# Fitting a nanobody to the helices of an HxlR family regulator

How do you grip a surface that is greasy in one place and charged right beside it? This site on a bacterial HxlR family transcriptional regulator mixes valines and leucines with histidines, arginines and an acidic tail. A binder has to cover the nonpolar side chains while leaving the polar ones either a partner or access to water.

The target sequence: MCRPPAVVVLSELPGRPCSIAAALEVVGDRWALLAVREVHLGAHRFSDVLAGTGAPRDRLAARLKDLVAAGVLERRPYQDAPPRSDHHLTEAGRELVPVLAALRTWGRRWAVEDEDASTG

The starting nanobody, numbered sequentially along its chain: DVQLVESGGGLVQPGGSLRLSCAYSGSTSGIIFMDWYRQAPGKERELVAGIFMSSSDYADSTNYADSVKGRFTISRDSAKNTVYLQMNSLKPEDTAVYYCNAEVDRGKRYYDYWGQGTQVTVSS

Co-folded model of the target and the binder:
């Protein structure tokens, strides 16, 4: 699924209008990026993404809706009776995976306390 | 528990190549990252290359330290439970003990496993 045009209007952003700020309007909520992580790892149904993120249910539902509207995720039917759909990465969503990897590298060095030096 | 065993290190001349292997075994479900780190004497351990693993639905994402881009390639063979580091155009500054690392997420718990390391020495 192609991303919609004009997802973020740069002139309407507060402060310096830049593409970093525009990206954060789409994925600047922690649950947004964690949902992308879970889908990358193979979680496609709402309940699996919910379990993997640990997000509050209503917060995750809103984030998934926003990610679909922004063209980061798409819903795909997987069952006709009863109709059911799950979430998959679009091309735009797959391009966020290297961003998650960079965030993990930073977090591992600067945000995680080293508590197990003896694990072999 | 996840066990990691590195192999393939050794002595090589500048400009040479080596291929490191990291075999992983045990309770390997939930591995989300496999990385190579290295540590030269008197220095901090540093990330060399990493794989952000995916399910079979998507391609893995790979990343590299700037100092090895274009020379090193990380890859994996899921059938053999092995991650590789192909090291080409080796330089004396690549001399270090190379460690394999696996990050495993089991819901509310974070697990971090390390191999014992393999020595790479680049010298004429």
């Amino acid at each position: 699924m192609c991303r919609p045009p004009a997802v973020v209007v740069l002139s309407e952003l507060p402060g310096r209008p830049c593409s970093i700020a525009a990206a954060l309007e789409v994925v600047g909520d922690r649950w947004a990026l964690l949902a992308v992580r879970e889908v990358h790892l193979g979680a496609h149904r709402f309940s699996d993404v919910l379990a993997g993120t640990g997000a509050p249910r209503d917060r995750l539902a809103a984030r998934l809706k926003d990610l679909v509207a922004a063209g980061v995720l798409e819903r795909r039917p997987y069952q006709d009776a009863p109709p059911r759909s799950d979430h998959h990465l679009t091309e735009a969503g797959r391009e966020l995976v290297p961003v998650l990897a960079a965030l993990r590298t930073w977090g591992r060095r600067w945000a995680v306390e080293d508590e197990d030096a003896s694990t072999g | 528990d996840v066990q990691l065993v590195e192999s393939g290190g050794g002595l090589v001349q500048p400009g040479g190549s080596l291929r490191l292997s990291c075999a992983y075994s045990g309770s390997t479900s939930g591995i989300i990252f496999m990385d190579w780190y290295r540590q030269a004497p008197g220095k901090e351990r540093e990330l060399v290359a990493g794989i952000f693993m995916s399910s079979s639905d998507y391609a893995d994402s790979t990343n590299y330290a700037d100092s090895v881009k274009g020379r090193f390639t990380i890859s994996r063979d899921s059938a053999k439970n092995t991650v590789y580091l192909q090291m080409n155009s080796l330089k004396p500054e690549d001399t270090a003990v190379y460690y394999c690392n696996a990050e495993v997420d089991r819901g509310k718990r974070y697990y971090d496993y390390w191999g014992q390391g393999t020595q790479v020495t680049v010298s004429s």

Every structure and binding effect here is predicted from modelled interfaces, with nothing measured.

In the starting model, the binder's CDR2 loop lays F52 and Y58 against the region around target H40. Nearby, binder D35 in CDR1 and E103 and D112 in CDR3 form salt bridges with the target's R104 and R108 patch. All mutations are in the binder, and each mutant is compared with the current lead, initially this starting design.

## 1. Positions 35 and 58

Changing D to S at position 35 and Y to I at position 58 gives a large predicted loss. In the current lead, D35 pairs with target R104, while Y58 rests against target V39, H40, H44, L89 and R94 and hydrogen bonds to H88 and the L89 backbone. Serine lacks the charge, and isoleucine lacks the ring and hydroxyl. The mutant cannot be placed reliably, and either mutation could be responsible.

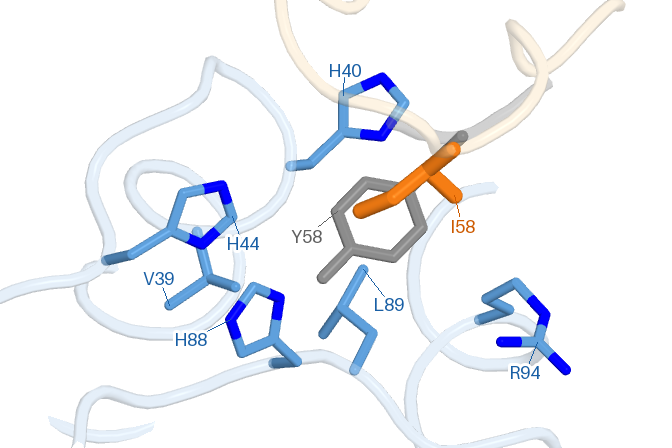
Y to I at position 58, with the old side chain gray, the new one orange, and target V39, H40, H44, H88, L89 and R94 blue. These views use one predicted model apiece and draw its polar contacts as dashes; the text goes by what most predictions agree on, which may be fewer bonds.

## 2. Positions 52 and 58

With F to Y at position 52 and Y to L at position 58, the mutant comes out far behind in the prediction. Binder F52 sits among target H40, V97, L100 and A101, a largely nonpolar setting where an added hydroxyl may be hard to satisfy. Leucine, meanwhile, cannot supply the side-chain hydrogen bonds of Y58. Without a trustworthy bound structure, both explanations remain guesses.

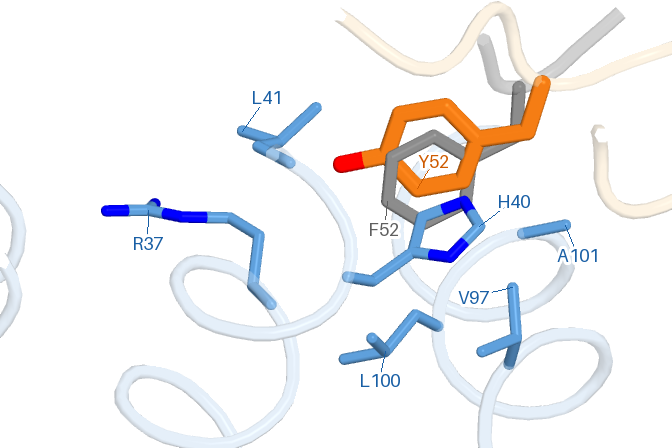
F to Y at position 52, beside target H40, V97, L100 and A101.

## 3. Position 54

S to K at position 54 is computed to be unfavorable. The serine lies against target H40 and hydrogen bonds to its backbone, whereas lysine only grazes H40 and L41. Binder S55 picks up a bond to that backbone, but F52 loses its own backbone bond to H40, and Y58 loses contact with target V39. A long side chain seems to disturb how this loop sits.

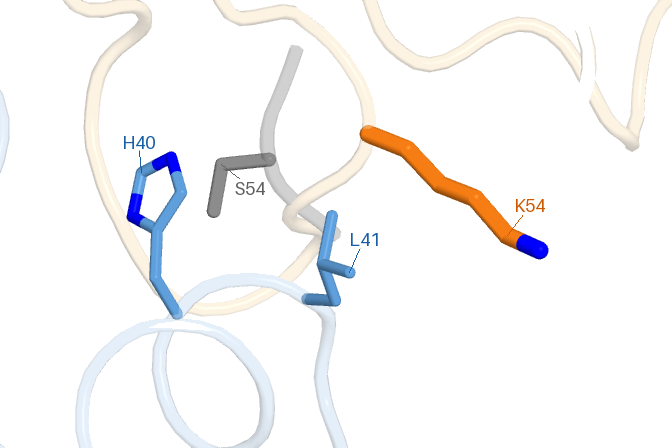
S to K at position 54, next to target H40 and L41.

## 4. Positions 33 and 54

F to G at position 33 and S to G at position 54 together bring a predicted gain, and this mutant becomes the current lead. G33 gives up most of the ring's contact with target R104, which binder F52 now reaches. G54 bonds to target H40 through its backbone, although F52 loses its hydrogen bond there and Y58 loses its bond to target H88. Smaller residues may let the loops settle more comfortably, but neither glycine can be credited alone.

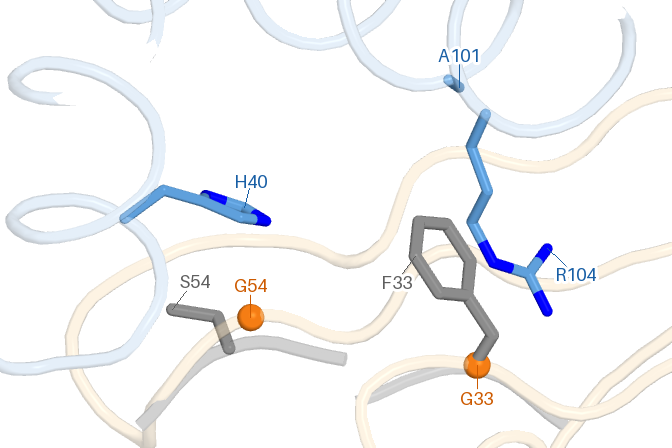
F to G at position 33 and S to G at position 54, with target H40, A101 and R104.

## 5. Position 53

The predicted effect of M to A at position 53 is positive, so alanine joins the glycines in the current lead. Both residues hydrogen bond to target H40 through the backbone, a job that needs no long side chain. Nearby, binder S55 trades its backbone-to-backbone bond with H40 for contact with target L41. Methionine's bulk may simply have hindered the loop's fit.

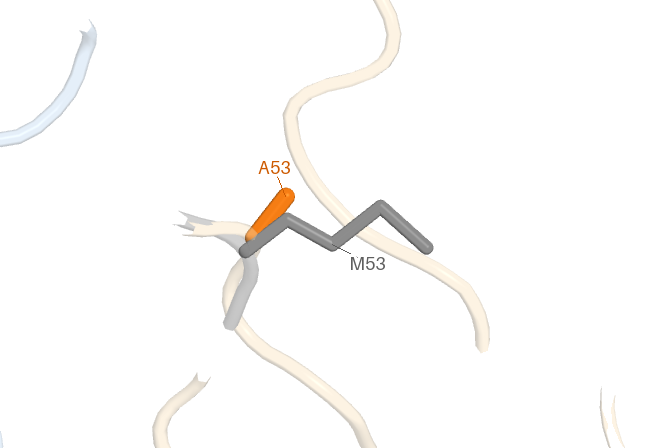
M to A at position 53, with no target residue near enough to draw.

## 6. Position 57

A mutant with D to G at position 57 is expected to be a much weaker binder. The aspartate hydrogen bonds to target H44, while glycine makes no lasting contact. New bonds from binder S55 to the backbones of target H40 and G42 do not compensate. This suggests that H44 needs its polar partner, though glycine could also make the loop too floppy.

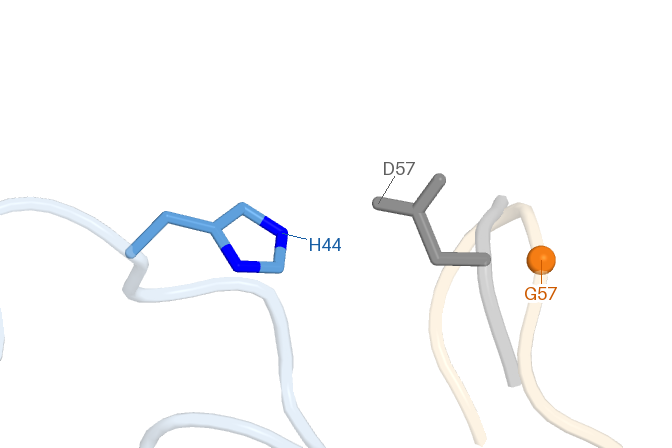
D to G at position 57, beside target H44.

## 7. Position 101

N to L at position 101 leaves the prediction about level, and the current lead keeps its asparagine. The hydrogen bond to target R108 gives way to a glancing touch, and binder E103 no longer lies snugly against that arginine. The bond appears dispensable here, perhaps because R108 still has acidic partners.

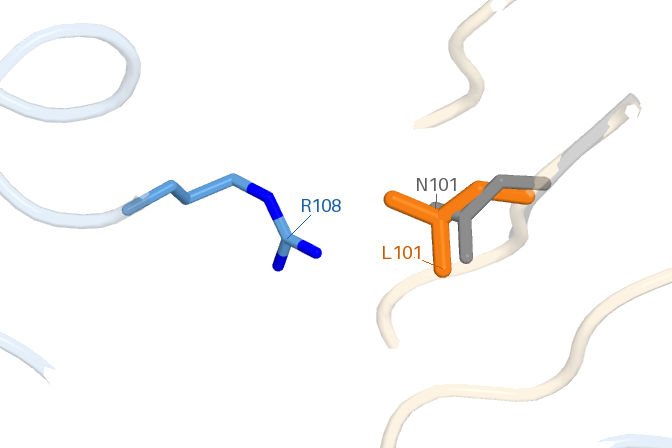
N to L at position 101, near target R108.

## 8. Positions 53 and 103

Combining A to M at position 53 with E to L at position 103 is computed to be strongly unfavorable. Binder E103 forms salt bridges with target R104 and R108, which leucine cannot do, and no dependable complex emerges. Lost charge pairing is a plausible cause, but restoring methionine also undoes an earlier predicted gain.

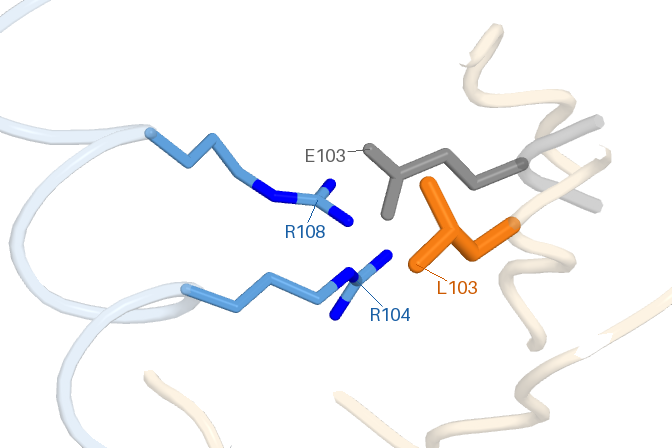
E to L at position 103, facing target R104 and R108.

## 9. Position 53

A to I at position 53 produces a predicted loss. Its backbone bond to target H40 survives, and binder G54 gains one, while S55 swaps one kind of bond to H40 for another. These contacts do not explain the result. Still, alanine now outperforms both methionine and isoleucine, consistent with a preference for a small side chain.

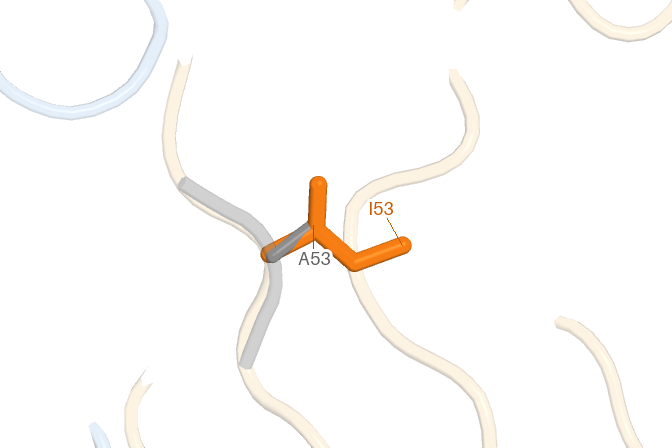
A to I at position 53, with no target residue within drawing range.

## 10. Positions 58 and 113

For Y to D at position 58 with Y to Q at position 113, the predicted effect is strongly negative. Aspartate only skims target V39, H40, L89 and R94, losing tyrosine's broad coverage and its bond to the L89 backbone. Binder Y113 had just a faint contact with target S118, which glutamine drops. Position 58 is therefore the likelier cause, although it is not tested alone.

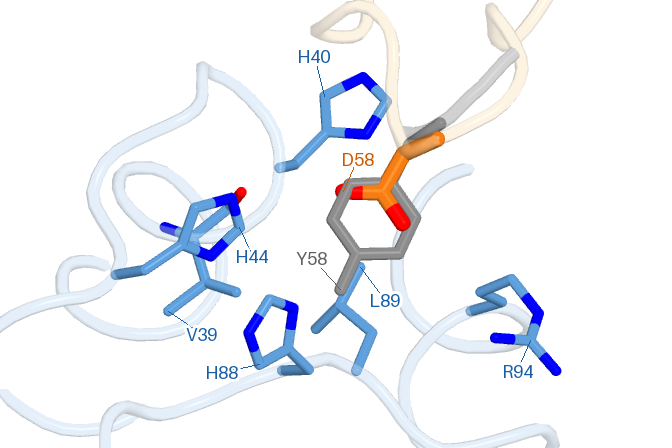
Y to D at position 58, among target V39, H40, H44, H88, L89 and R94.

## 11. Positions 33 and 101

The mutant carrying G to R at position 33 and N to I at position 101 falls far behind in the prediction. It has no convincing placement, so its contacts are unknown. In the current lead, G33 lies near target R104, where another arginine could cause crowding and charge repulsion. Isoleucine cannot keep N101's bond to target R108, though leucine lost that bond with little consequence.

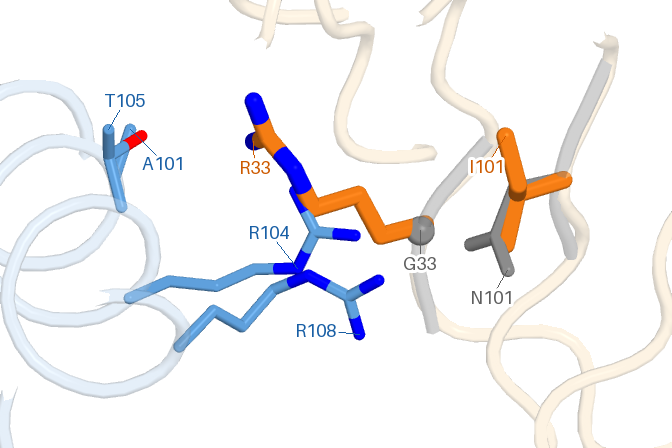
G to R at position 33 and N to I at position 101, overlaid on the current lead's pose beside target A101, R104, T105 and R108.

## 12. Positions 33 and 53

G to F at position 33 plus A to I at position 53 is expected to make a weaker binder. The restored ring leans on target R104, and I53 keeps the backbone bond to target H40. Binder Y37 and L47 even gain contact with target R108 and T105, respectively. Added contact evidently does not ensure a better prediction. Isoleucine was already unfavorable alone, so phenylalanine's own effect is unclear.

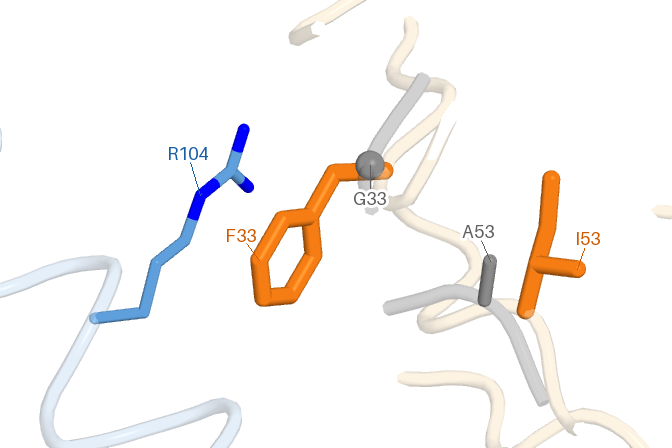
G to F at position 33 and A to I at position 53, with target R104.

## 13. Positions 59 and 103

A to I at position 59 and E to Y at position 103 lead to a large predicted loss. Binder A59 only brushes target H40, and isoleucine may be awkward in that loop. Tyrosine removes the negative charge that E103 offers target R104 and R108. The modelled complex is too uncertain to distinguish these possibilities.

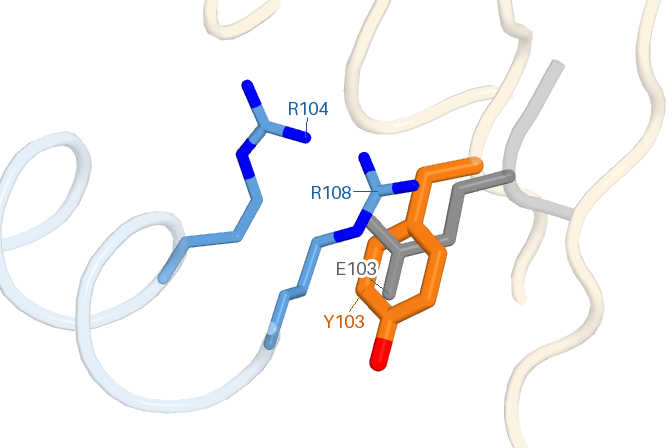
E to Y at position 103, alongside target R104 and R108.

## 14. Positions 52 and 108

Pairing F to I at position 52 with K to T at position 108 is computed to be highly unfavorable. Isoleucine retains target L100 and A101 and reaches R104, but loses H40 and V97. Gains by binder L47, A59 and S61 do not make up the difference. Neither residue at binder position 108 holds on to the target, which points toward the missing aromatic ring without proving it.

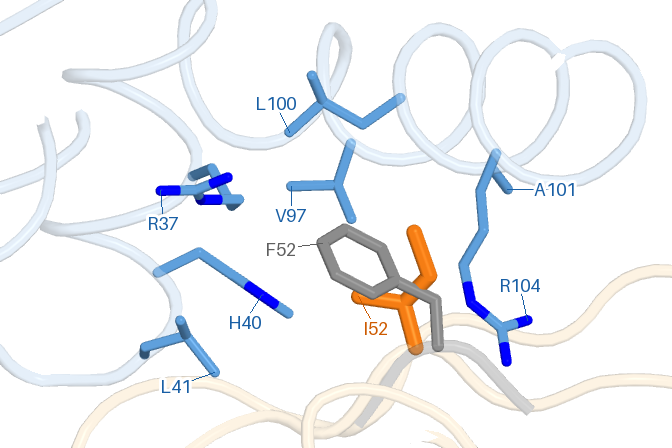
F to I at position 52, with target H40, V97, L100, A101 and R104.

## 15. Positions 109 and 112

With R to K at position 109 and D to T at position 112, the mutant comes out ahead in the prediction, and both mutations enter the current lead. Binder D112 had a salt bridge with target R108, whereas T112 forms backbone-to-backbone hydrogen bonds with target E115 and A117. Binder E103 also loses its bridge to R108. Removing a negative charge may help CDR3 lie along the acidic tail. Position 109 makes no persistent contact either way, but an indirect contribution remains possible.

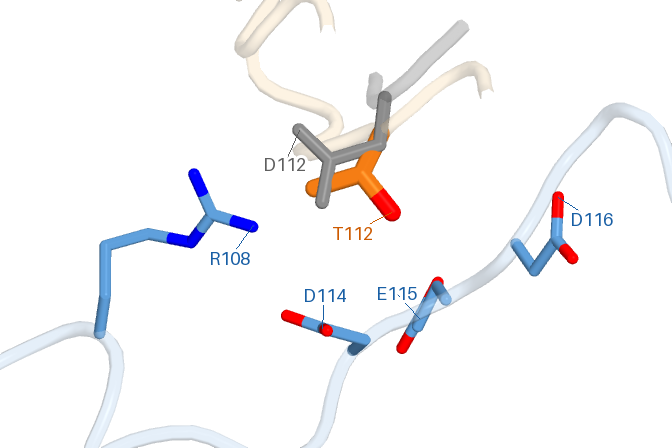
D to T at position 112, near target R108, D114, E115 and D116.

## 16. Positions 51 and 54

I to F at position 51 together with G to K at position 54 has a strongly negative predicted effect. Position 51 stays in marginal contact with target R104, while K54 settles against target L41. Binder F52 shifts toward target R37 and leaves V97, L100 and A101. Uncovering that nonpolar patch could explain the loss. Lysine was unfavorable here before, although the new phenylalanine may share the blame.

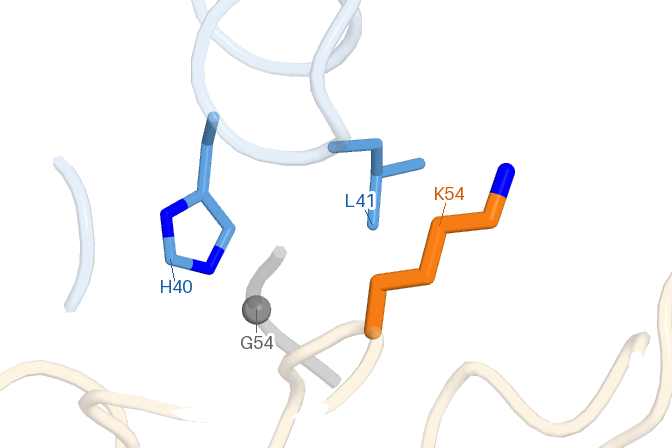
G to K at position 54, beside target H40 and L41.

## 17. Positions 33 and 58

After G to V at position 33 and Y to Q at position 58, the nanobody is expected to be a much weaker binder. Valine adds bulk near target R104. Glutamine can hydrogen bond, but lacks the flat ring that Y58 spreads between target H40 and R94. No reliable bound arrangement is found, so the cause remains uncertain.

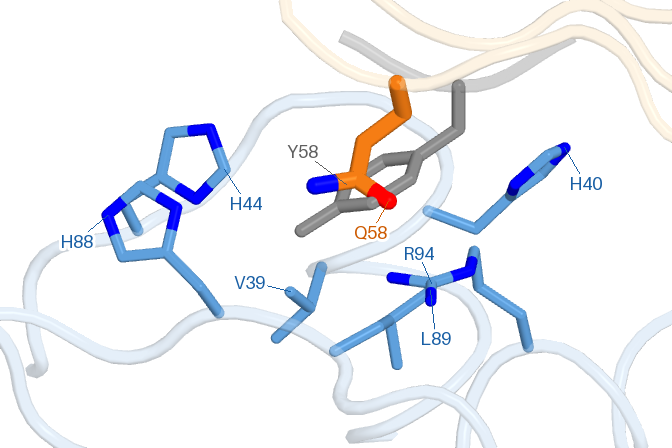
Y to Q at position 58, surrounded by target V39, H40, H44, H88, L89 and R94.

## What this target wants

The best design overall is mutant 15, which comes out far ahead of the start in the prediction. It carries F to G at position 33, M to A at position 53, S to G at position 54, R to K at position 109 and D to T at position 112.

Its sequence: DVQLVESGGGLVQPGGSLRLSCAYSGSTSGIIGMDWYRQAPGKERELVAGIFAGSSDYADSTNYADSVKGRFTISRDSAKNTVYLQMNSLKPEDTAVYYCNAEVDRGKKYYTYWGQGTQVTVSS

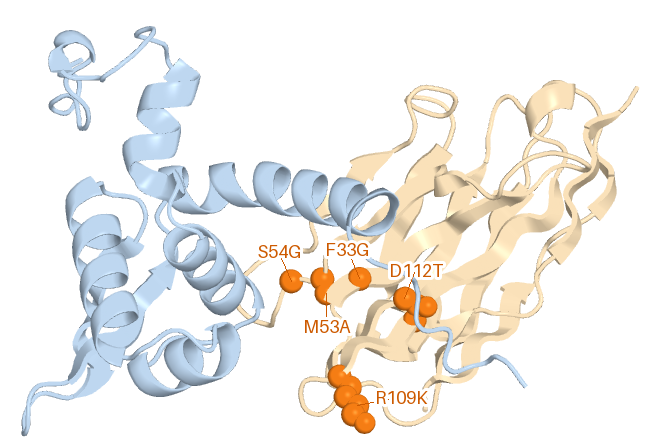
The final complex, with the target pale blue, the binder pale orange and the side chains that differ from the start shown as orange spheres.

The predictions favor an interface anchored by CDR2. Binder F52 covers target H40, V97, L100 and A101, while binder Y58 spans the neighboring surface and bonds to the target's L89 backbone. Every mutant replacing either aromatic residue suffers a large predicted loss, though each also carries another mutation. The evidence is more direct for keeping binder D57 as a partner for target H44, and for a small residue at binder position 53. Glycines at positions 33 and 54 are favored as a pair.

Opposite target R104 and R108, the favored design retains the acidic D35 and E103, while binder position 101 tolerates leucine. Not every salt bridge needs preserving: the neutral T112, introduced alongside K109, instead pairs its backbone with the target's tail.

The predictions argue against methionine or isoleucine at binder position 53, lysine at 54 and glycine at 57. With less certainty about individual causes, they also argue against replacing F52 or Y58, or removing the negative charge at 35 or 103.